# Designing a helical minibinder against a Wolbachia ankyrin repeat protein

A tryptophan, flanked by tyrosines and aliphatic side chains, is the most distinctive residue of the site studied here. It belongs to an ankyrin repeat domain-containing protein from an unclassified Wolbachia, and the sequence used may be a single domain of that protein. The binder was a 63-residue miniprotein with two helices.

Target: MQKSDKKRDYCKYLYTSWEKKGFDINHQFDLKDYDGFPIDSLFSIAINYKLYTLTNLAQVLIKAGANVQNEKGYLHACVLARSPDILKALIKAGVNDNPNENYGGNTALDYVAKLYGRDKSTKSKDCCKILIEHTLEKKPNIEIPDSVKNNKELAQCWNACEANNEGWELATTNTETQVVSVQKANKSSCSIQ

Starting binder: MSEKVLEEIIEGMKVNLKKAFKAYEEARRSGDEKEARELERLYNIVYKILLVAEKRAFEMRKQ

Predicted starting complex, target first:
């Protein structure tokens, strides 16, 4: 590869612009003029679905406080990549599951429920469980989505998550009918069998 | 950002580059030229940022 002084000057430009922002982890690198890549943060680059399946760099950046609130379909990218650990980390960091036009107007839950119906993989099942739990935590009275309802295993996971949430509430207010119900509620998992 | 956090990010980028290069080679071998081009583009982007991050880490060690 022919590398010129333009490559070195470009790296100096990137460094200087980052320095002007105090070496902020959320700095938007200007990559557009050289490679047609949009202005993007380290996190946005790391979450590209090809690199996402190859490394845990996204997890390192989330732990370091990277801003994950960009509207780029991060949860959808995770379920497409079948990355439940990254998905869980994003949800813990406050990313919500919203419909996304780039994914046919589907939520990430809708998307992965259909994917699981086809591939039946453990990773897709884990992503479904994580998103079902998150959905019910955020919207406890939400009606079960058709994508989940139409899959018997996922519907069972949804119902178990609802029961677990109710058991948890009873445990925090009353200790008399405790041991069996509370311990099952504390496992914090939707069993998909 | 602390030096230790930056070093973790640098290590993550290095791992990412190694895996991206292996995926690039596989895409070339299988004749998937669109995938190979995308992986090469992503590799070059992450490599540039790695150089910038390593320069910053070096400057932090000098105090």
């Amino acid at each position: 590869m022919q590398k010129s002084d333009k490559k070195r000057d470009y790296c100096k430009y990137l460094y200087t612009s980052w320095e002007k922002k105090g070496f902020d982890i959320n700095h938007q690198f200007d990559l557009k003029d050289y490679d047609g890549f949009p202005i993007d943060s380290l996190f946005s680059i790391a979450i590209n679905y090809k690199l996402y399946t190859l490394t845990n760099l996204a997890q390192v950046l989330i732990k370091a406080g990277a801003n994950v609130q960009n509207e780029k379909g991060y949860l959808h990218a995770c379920v497409l990549a079948r990355s439940p650990d990254i998905l869980k980390a994003l949800i813990k960091a406050g990313v919500n599951d919203n419909p996304n036009e780039n994914y046919g107007g589907n939520t990430a839950l809708d998307y992965v429920a259909k994917l699981y119906g086809r591939d039946k993989s453990t990773k897709s099942k884990d992503c479904c469980k994580i998103l079902i739990e998150h959905t019910l935590e955020k919207k406890p009275n939400i009606e079960i989505p058709d994508s989940v309802k139409n899959n018997k295993e996922l519907a069972q996971c949804w119902n178990a998550c609802e029961a677990n949430n109710e058991g948890w509430e009873l445990a925090t207010t009353n200790t008399e009918t405790q041991v069996v119900s509370v311990q099952k509620a504390n496992k914090s998992s939707c069993s998909i069998q | 950002m602390s030096e230790k956090v930056l070093e973790e990010i640098i290590e993550g980028m290095k791992v990412n580059l190694k895996k991206a290069f292996k995926a690039y080679e596989e895409a070339r071998r299988s004749g998937d030229e669109k995938e190979a081009r995308e992986l090469e583009r992503l590799y070059n982007i992450v490599y540039k940022i790695l150089l910038v991050a390593e320069k910053r880490a070096f400057e932090m060690r000098k105090q």

All structures, and every verdict on whether binding rose, fell or held, came from computation rather than experiment. Each variant was built on the running best and compared with it. Mutations always refer to the binder.

## 1. Positions 9, 52 and 56

The first variant had alanine in place of Ile9, isoleucine in place of Val52 and asparagine in place of Arg56. Its predicted affinity was much lower, and no reliable complex emerged. On the target, Ile9 had touched Leu61, Val52 had nestled among Cys11, Leu14, Tyr15 and Trp18, and Arg56 had lain against Trp18 and Phe23. Shortening two side chains while enlarging an enclosed one may have spoiled this hydrophobic fit.

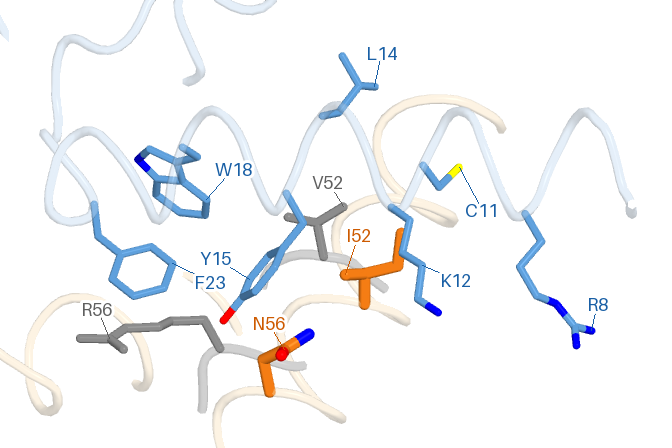
Isoleucine in place of Val52 and asparagine in place of Arg56 near target Tyr15, Trp18 and Phe23, with old side chains gray, new ones orange and target residues blue. Throughout, dashed lines are the polar contacts of just the one model drawn; the text goes by what most predictions agree on, which may be fewer bonds.

## 2. Position 41

Tryptophan in place of Arg41, on the second helix, gave a higher predicted affinity. The arginine had hydrogen-bonded to the backbone of target Asp35, whereas the indole rested against target Tyr34, Phe37 and Tyr49, aromatic loop residues that plausibly suited a broad ring. The first helix also gained contacts, with Ile9 reaching target Val60 and Asn16 hydrogen-bonding to target Asn56. This variant became the running best.

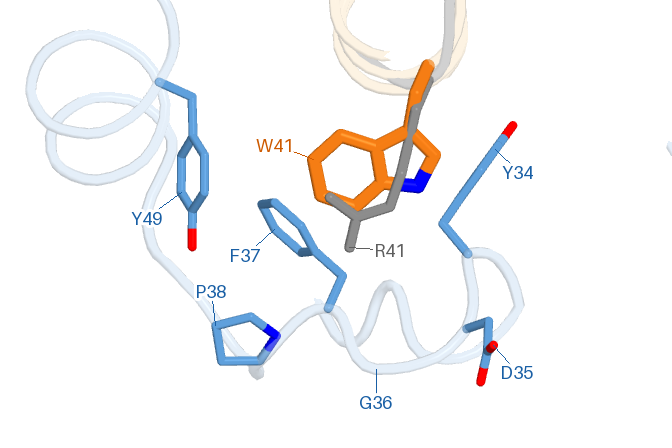
Tryptophan in place of Arg41, with target Tyr34, Asp35, Phe37 and Tyr49.

## 3. Positions 8, 45 and 52

With isoleucine in place of Glu8, leucine in place of Ile45 and methionine in place of Val52, predicted affinity was far lower. The binder could not be placed with confidence. Glu8 had only grazed target Val60, but Ile45 had fitted against target Leu31 and Phe37, and Val52 beside target Trp18. Hydrophobicity was preserved at both packed positions, so shape may have been the difficulty.

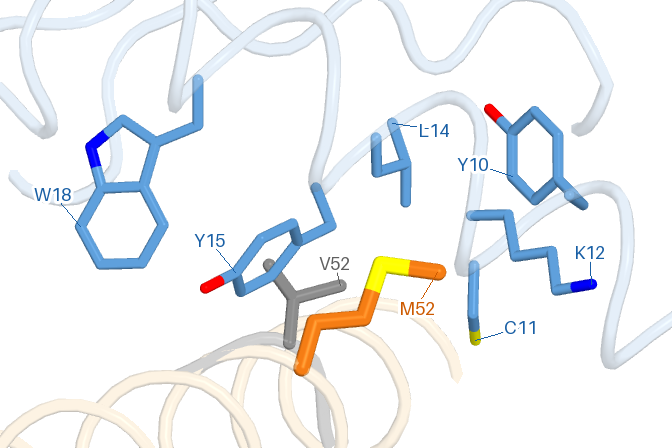
Methionine in place of Val52, overlaid on the earlier pose, with target Cys11, Leu14, Tyr15 and Trp18.

## 4. Positions 13, 52 and 55

Leucine in place of Met13, lysine in place of Val52 and glutamate in place of Lys55 left predicted affinity much lower, without a dependable pose. Met13 had contacted target Leu42 and Leu57, and Lys55 had lain along target Tyr15. Burying a charge in the valine's nonpolar pocket was a likely cost, although that mutation was not tested alone.

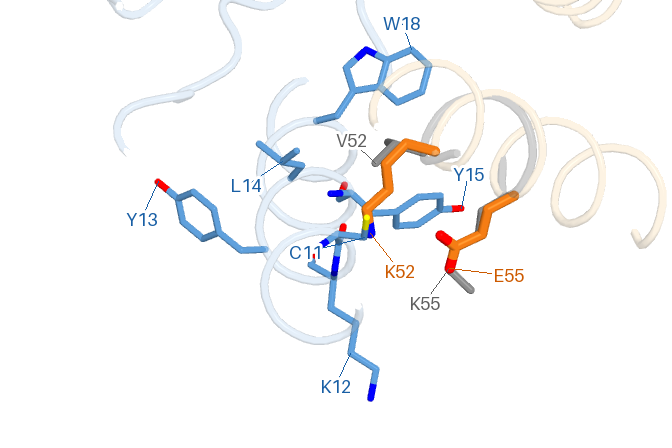
Lysine in place of Val52 and glutamate in place of Lys55, overlaid on the earlier pose, with target Leu14, Tyr15 and Trp18.

## 5. Position 42

Predicted affinity was lower with phenylalanine in place of Leu42. The leucine had sat among target Tyr49, Lys50 and Leu54, while the ring kept only Tyr49 of these and added target Ile45. Binder Ile9 and Asn16 also lost contacts, suggesting that the extra bulk had displaced the first helix.

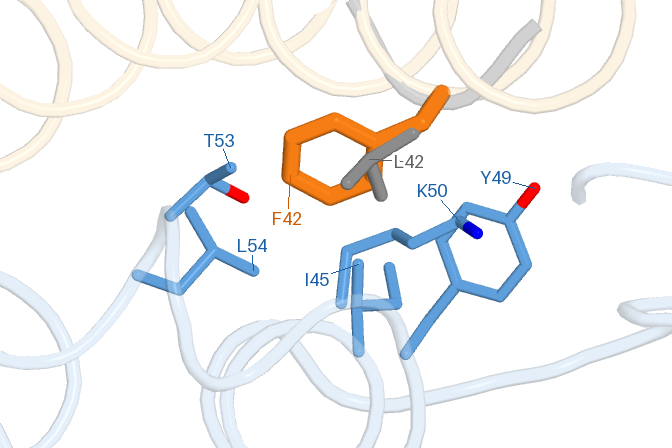
Phenylalanine in place of Leu42, with target Ile45, Tyr49, Lys50 and Leu54.

## 6. Positions 5, 38 and 53

This variant carried leucine in place of Val5, lysine in place of Glu38 and glutamate in place of Ala53. Predicted affinity was far lower, and the binding mode was unresolved. Glu38 had formed a salt bridge with target Lys50, Ala53 had abutted target Trp18, and Val5 had brushed target Ala64. Repulsion from the lysine or a charge beside the tryptophan could each have contributed.

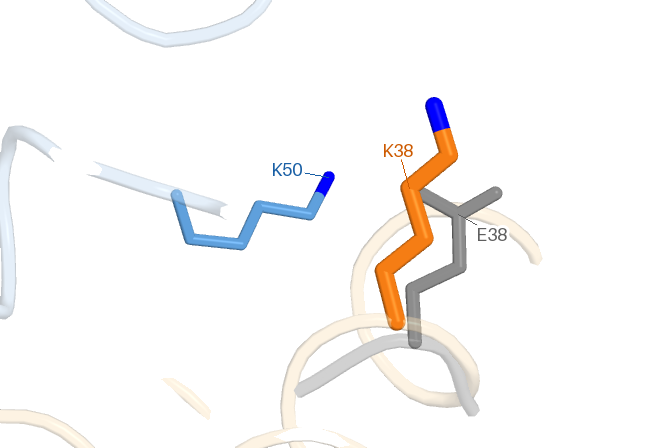
Lysine in place of Glu38, overlaid on the earlier pose, with target Lys50.

## 7. Position 48

Aspartate in place of Lys48 left predicted affinity essentially unchanged. The lysine had leaned on target Tyr10, whereas the aspartate formed a salt bridge with target Lys7 and a hydrogen bond to target Tyr34. These gains perhaps only offset the lost packing and the cost of shedding water. Lys48 was retained.

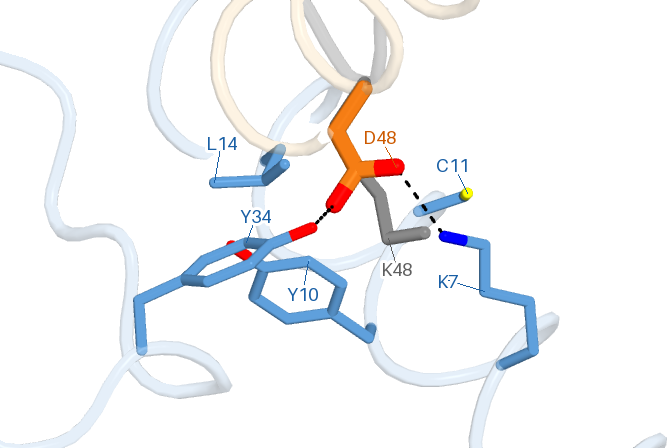
Aspartate in place of Lys48, with target Lys7, Tyr10 and Tyr34.

## 8. Positions 1, 44 and 48

Isoleucine in place of Met1, with glutamate in place of both Asn44 and Lys48, gave a much lower predicted affinity. Both glutamates touched target Tyr34, and Glu48 paired with target Lys7. However, binder residues 1 and 53 lost target Trp18, and binder Glu35 no longer packed against target Lys50. These dispersed losses may have outweighed the local gains.

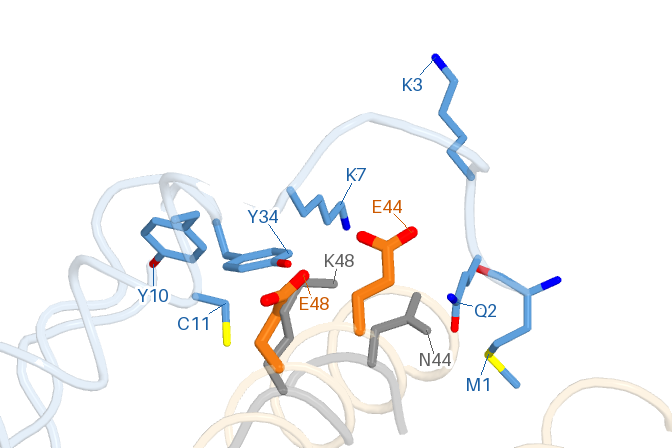
Glutamate in place of Asn44 and Lys48, with target Lys7, Tyr10 and Tyr34.

## 9. Position 5

With threonine in place of Val5, predicted affinity was much lower and no credible pose was found. The valine had scarcely reached target Ala64, so its contacts did not explain so large an effect from exchanging a methyl for a hydroxyl.

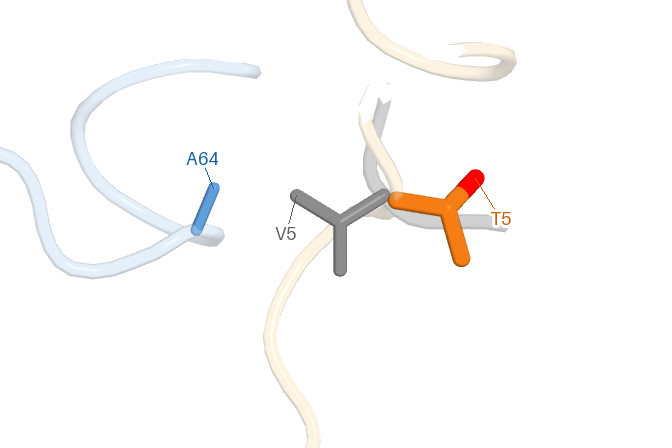
Threonine in place of Val5, overlaid on the earlier pose, with target Ala64.

## 10. Positions 16, 28 and 41

Serine in place of Asn16, lysine in place of Arg28 and glutamine in place of Trp41 together gave a higher predicted affinity. Asn16 had hydrogen-bonded to target Thr53, Asn56 and Leu57. The smaller serine kept only the bond to the Leu57 backbone, along with packing against target Leu54. Gln41 still touched target Phe37 and restored the bond to the target's Asp35 backbone, while residue 28 made no lasting contact in either form. The credit could not be divided from this comparison, and all three mutations entered the running best.

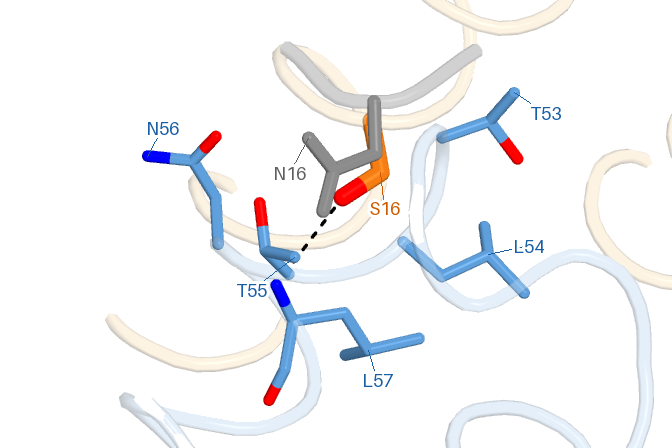
Serine in place of Asn16, with target Thr53, Leu54, Asn56 and Leu57.

## 11. Positions 13, 16 and 23

Predicted affinity was far lower with phenylalanine in place of Met13, valine in place of Ser16 and tryptophan in place of Ala23. Residues 13 and 16 both lost target Leu57, valine having no hydroxyl to offer its backbone. Residue 23 exchanged target Tyr52 for Lys50 and Leu51. Binder Val15 and Lys19 also lost target Asn56, as though the added bulk had shifted the first helix.

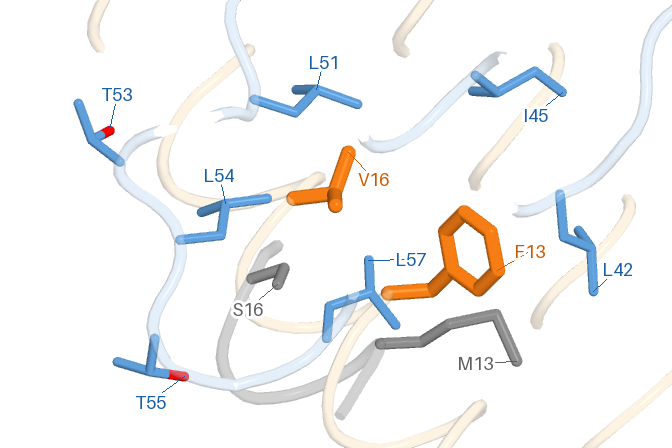
Valine in place of Ser16 and phenylalanine in place of Met13, with target Leu42, Leu51, Leu54 and Leu57.

## 12. Positions 1, 8 and 16

Glutamine in place of Met1, leucine in place of Glu8 and threonine in place of Ser16 produced a much lower predicted affinity. Residue 1 lost target Ile25, and residue 8 still only skimmed target Val60. Despite its hydroxyl, threonine did not bond to the target's Leu57 backbone. Binder Ala20 and Ala23 lost target Thr53 and Tyr52 respectively, possibly because the added methyl crowded a close approach.

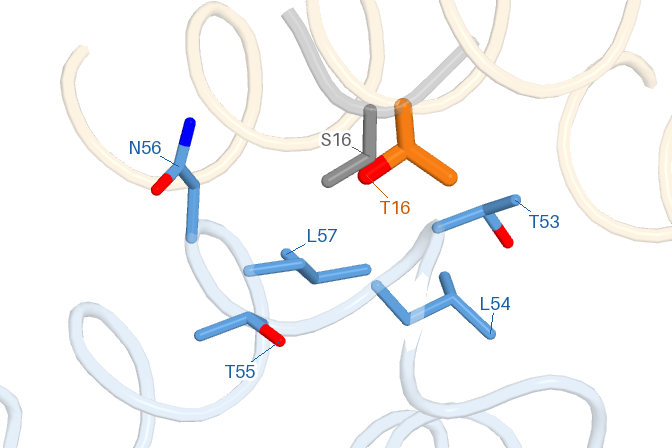
Threonine in place of Ser16, with target Thr53, Leu54 and Leu57.

## 13. Position 39

For tyrosine in place of Leu39, predicted affinity was lower. The ring kept the leucine's contact with target Lys50 and added a hydrogen bond to target Thr53. Yet binder Lys19 and Ala20 lost that same threonine, and Ala23 lost target Tyr52. The tyrosine apparently gained its contact at the first helix's expense.

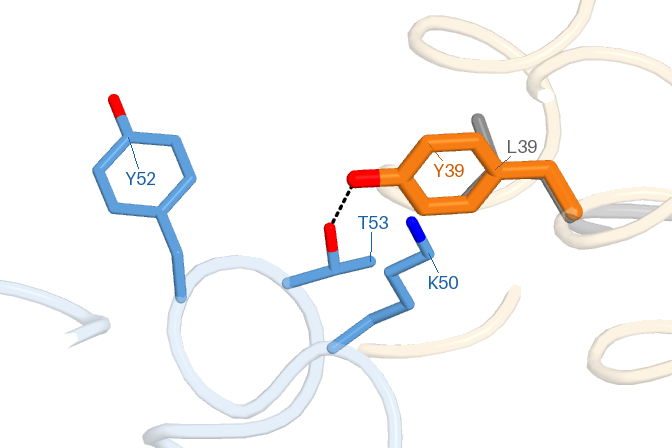
Tyrosine in place of Leu39, with target Lys50, Tyr52 and Thr53.

## 14. Position 16

Asparagine in place of Ser16, a reversion, gave a lower predicted affinity. The amide recovered its hydrogen bonds to target Thr53 and Asn56, but binder Ala20 lost contact with Thr53. This comparison isolated serine's advantage in the running best, and suggested that a close fit mattered more here than additional hydrogen bonds.

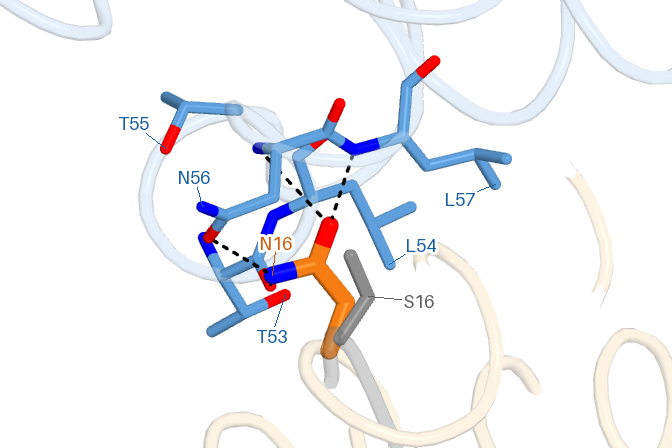
Asparagine in place of Ser16, with target Thr53, Asn56 and Leu57.

## 15. Positions 6, 8 and 35

The variant with lysine in place of Leu6, methionine in place of Glu8 and lysine in place of Glu35 had a far lower predicted affinity. Lys6 and Met8 reached target Phe23 and Val60 respectively. Residue 35, however, lost its salt bridge to target Lys50 and its hydrogen bond to target Tyr52, and binder Glu38 lost its salt bridge too. Charge reversal beside the target's lysine was the likeliest cause.

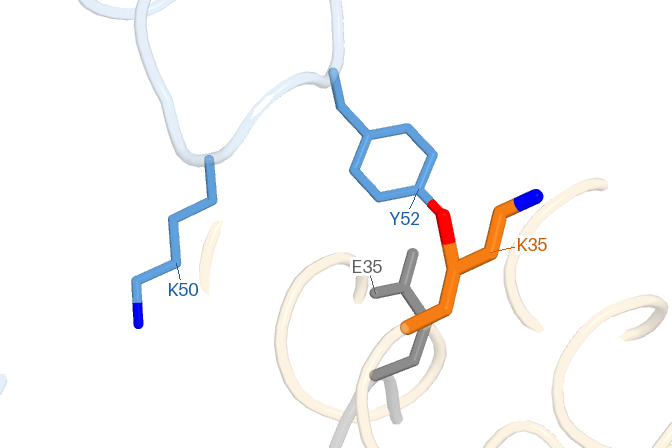
Lysine in place of Glu35, with target Lys50 and Tyr52.

## 16. Positions 12, 39 and 56

Tyrosine in place of Gly12, isoleucine in place of Leu39 and leucine in place of Arg56 made predicted affinity much lower. Residue 39 lost target Lys50, and residue 56 lost target Tyr15. The tyrosine pressed on target Asn56, Leu57 and Val60, which the glycine had only approached. It may have acted as a wedge, since the neighboring binder residues Ile9, Val15 and Ser16 all lost interactions.

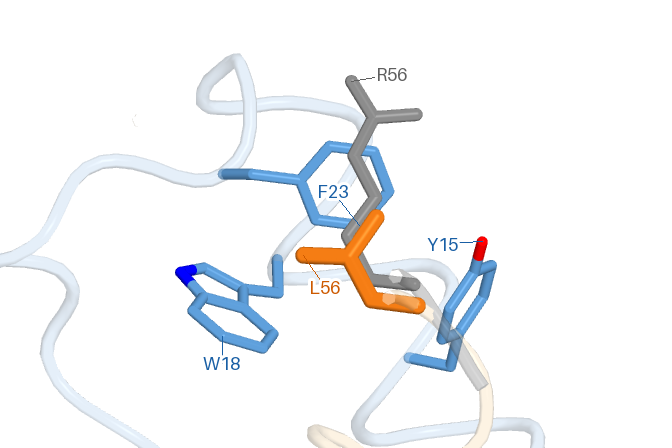
Leucine in place of Arg56, with target Tyr15, Trp18 and Phe23.

## 17. Position 56

With histidine in place of Arg56, predicted affinity was about the same. Like the preceding leucine, histidine kept target Trp18 and Phe23 and lost Tyr15, so that loss alone probably did not explain the previous result. Arg56 stayed.

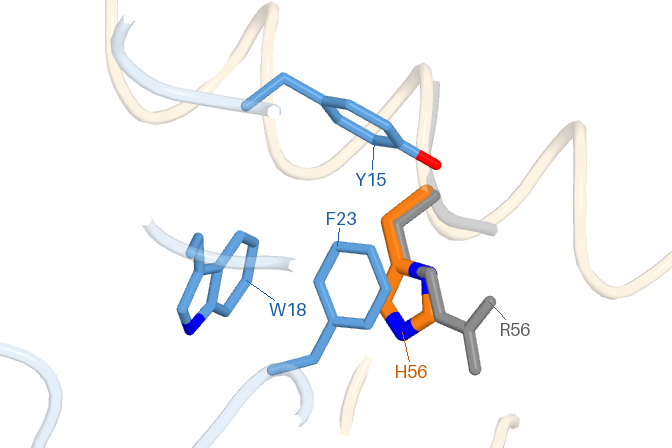
Histidine in place of Arg56, with target Tyr15, Trp18 and Phe23.

## 18. Position 19

Glutamate in place of Lys19 made no appreciable difference to predicted affinity. It still lay against target Thr53 but lost the hydrogen bond to target Asn56, and binder Lys48 lost target Tyr34. Neither interaction appeared essential, and the mutation was not kept.

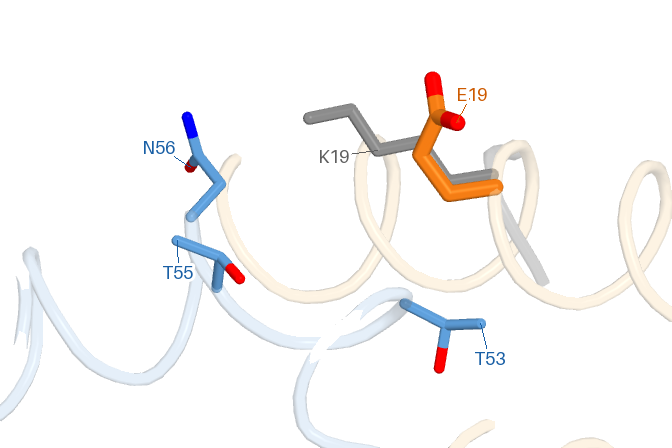
Glutamate in place of Lys19, with target Thr53 and Asn56.

## What the predictions favor

Variant 10 was the best design overall, differing from the start by Ser16, Lys28 and Gln41. Its interface was modelled with confidence, and its predicted affinity was much higher than that of the starting binder.

Final binder: MSEKVLEEIIEGMKVSLKKAFKAYEEAKRSGDEKEARELEQLYNIVYKILLVAEKRAFEMRKQ

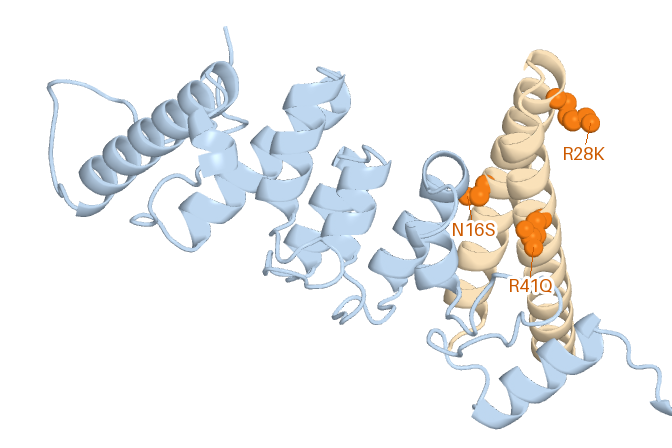
The final complex, with the target pale blue, the binder pale orange and side chains that differ from the start as orange spheres.

The predictions favored closely fitted hydrophobic residues at the center of the interface: binder Val52 beside target Trp18, Ile45 and Ile49 against the target's Phe29–Phe37 loop, Leu42 against target Tyr49 and Leu54, and Ile9 and Met13 against the target's Leu57–Leu61 helix. Of these, only Leu42 was mutated alone, and Ile49 was never varied.

Along target residues 52–57, they favored small binder side chains, most clearly Ser16 and, on weaker evidence, Gly12, Ala20 and Ala23. Target Lys50 appeared to call for acidic partners at binder positions 35 and 38. Position 41 worked with either tryptophan or glutamine against target Phe37, while positions 19, 48 and 56 each tolerated a change of charge.

The mutations to avoid, by these predictions, were aromatic rings at binder positions 39 and 42, threonine at position 5 and, less certainly, lysine facing target Lys50 or any enlargement of Val52. Added contacts repeatedly failed to raise predicted affinity when they came with a loss of packing along the first helix.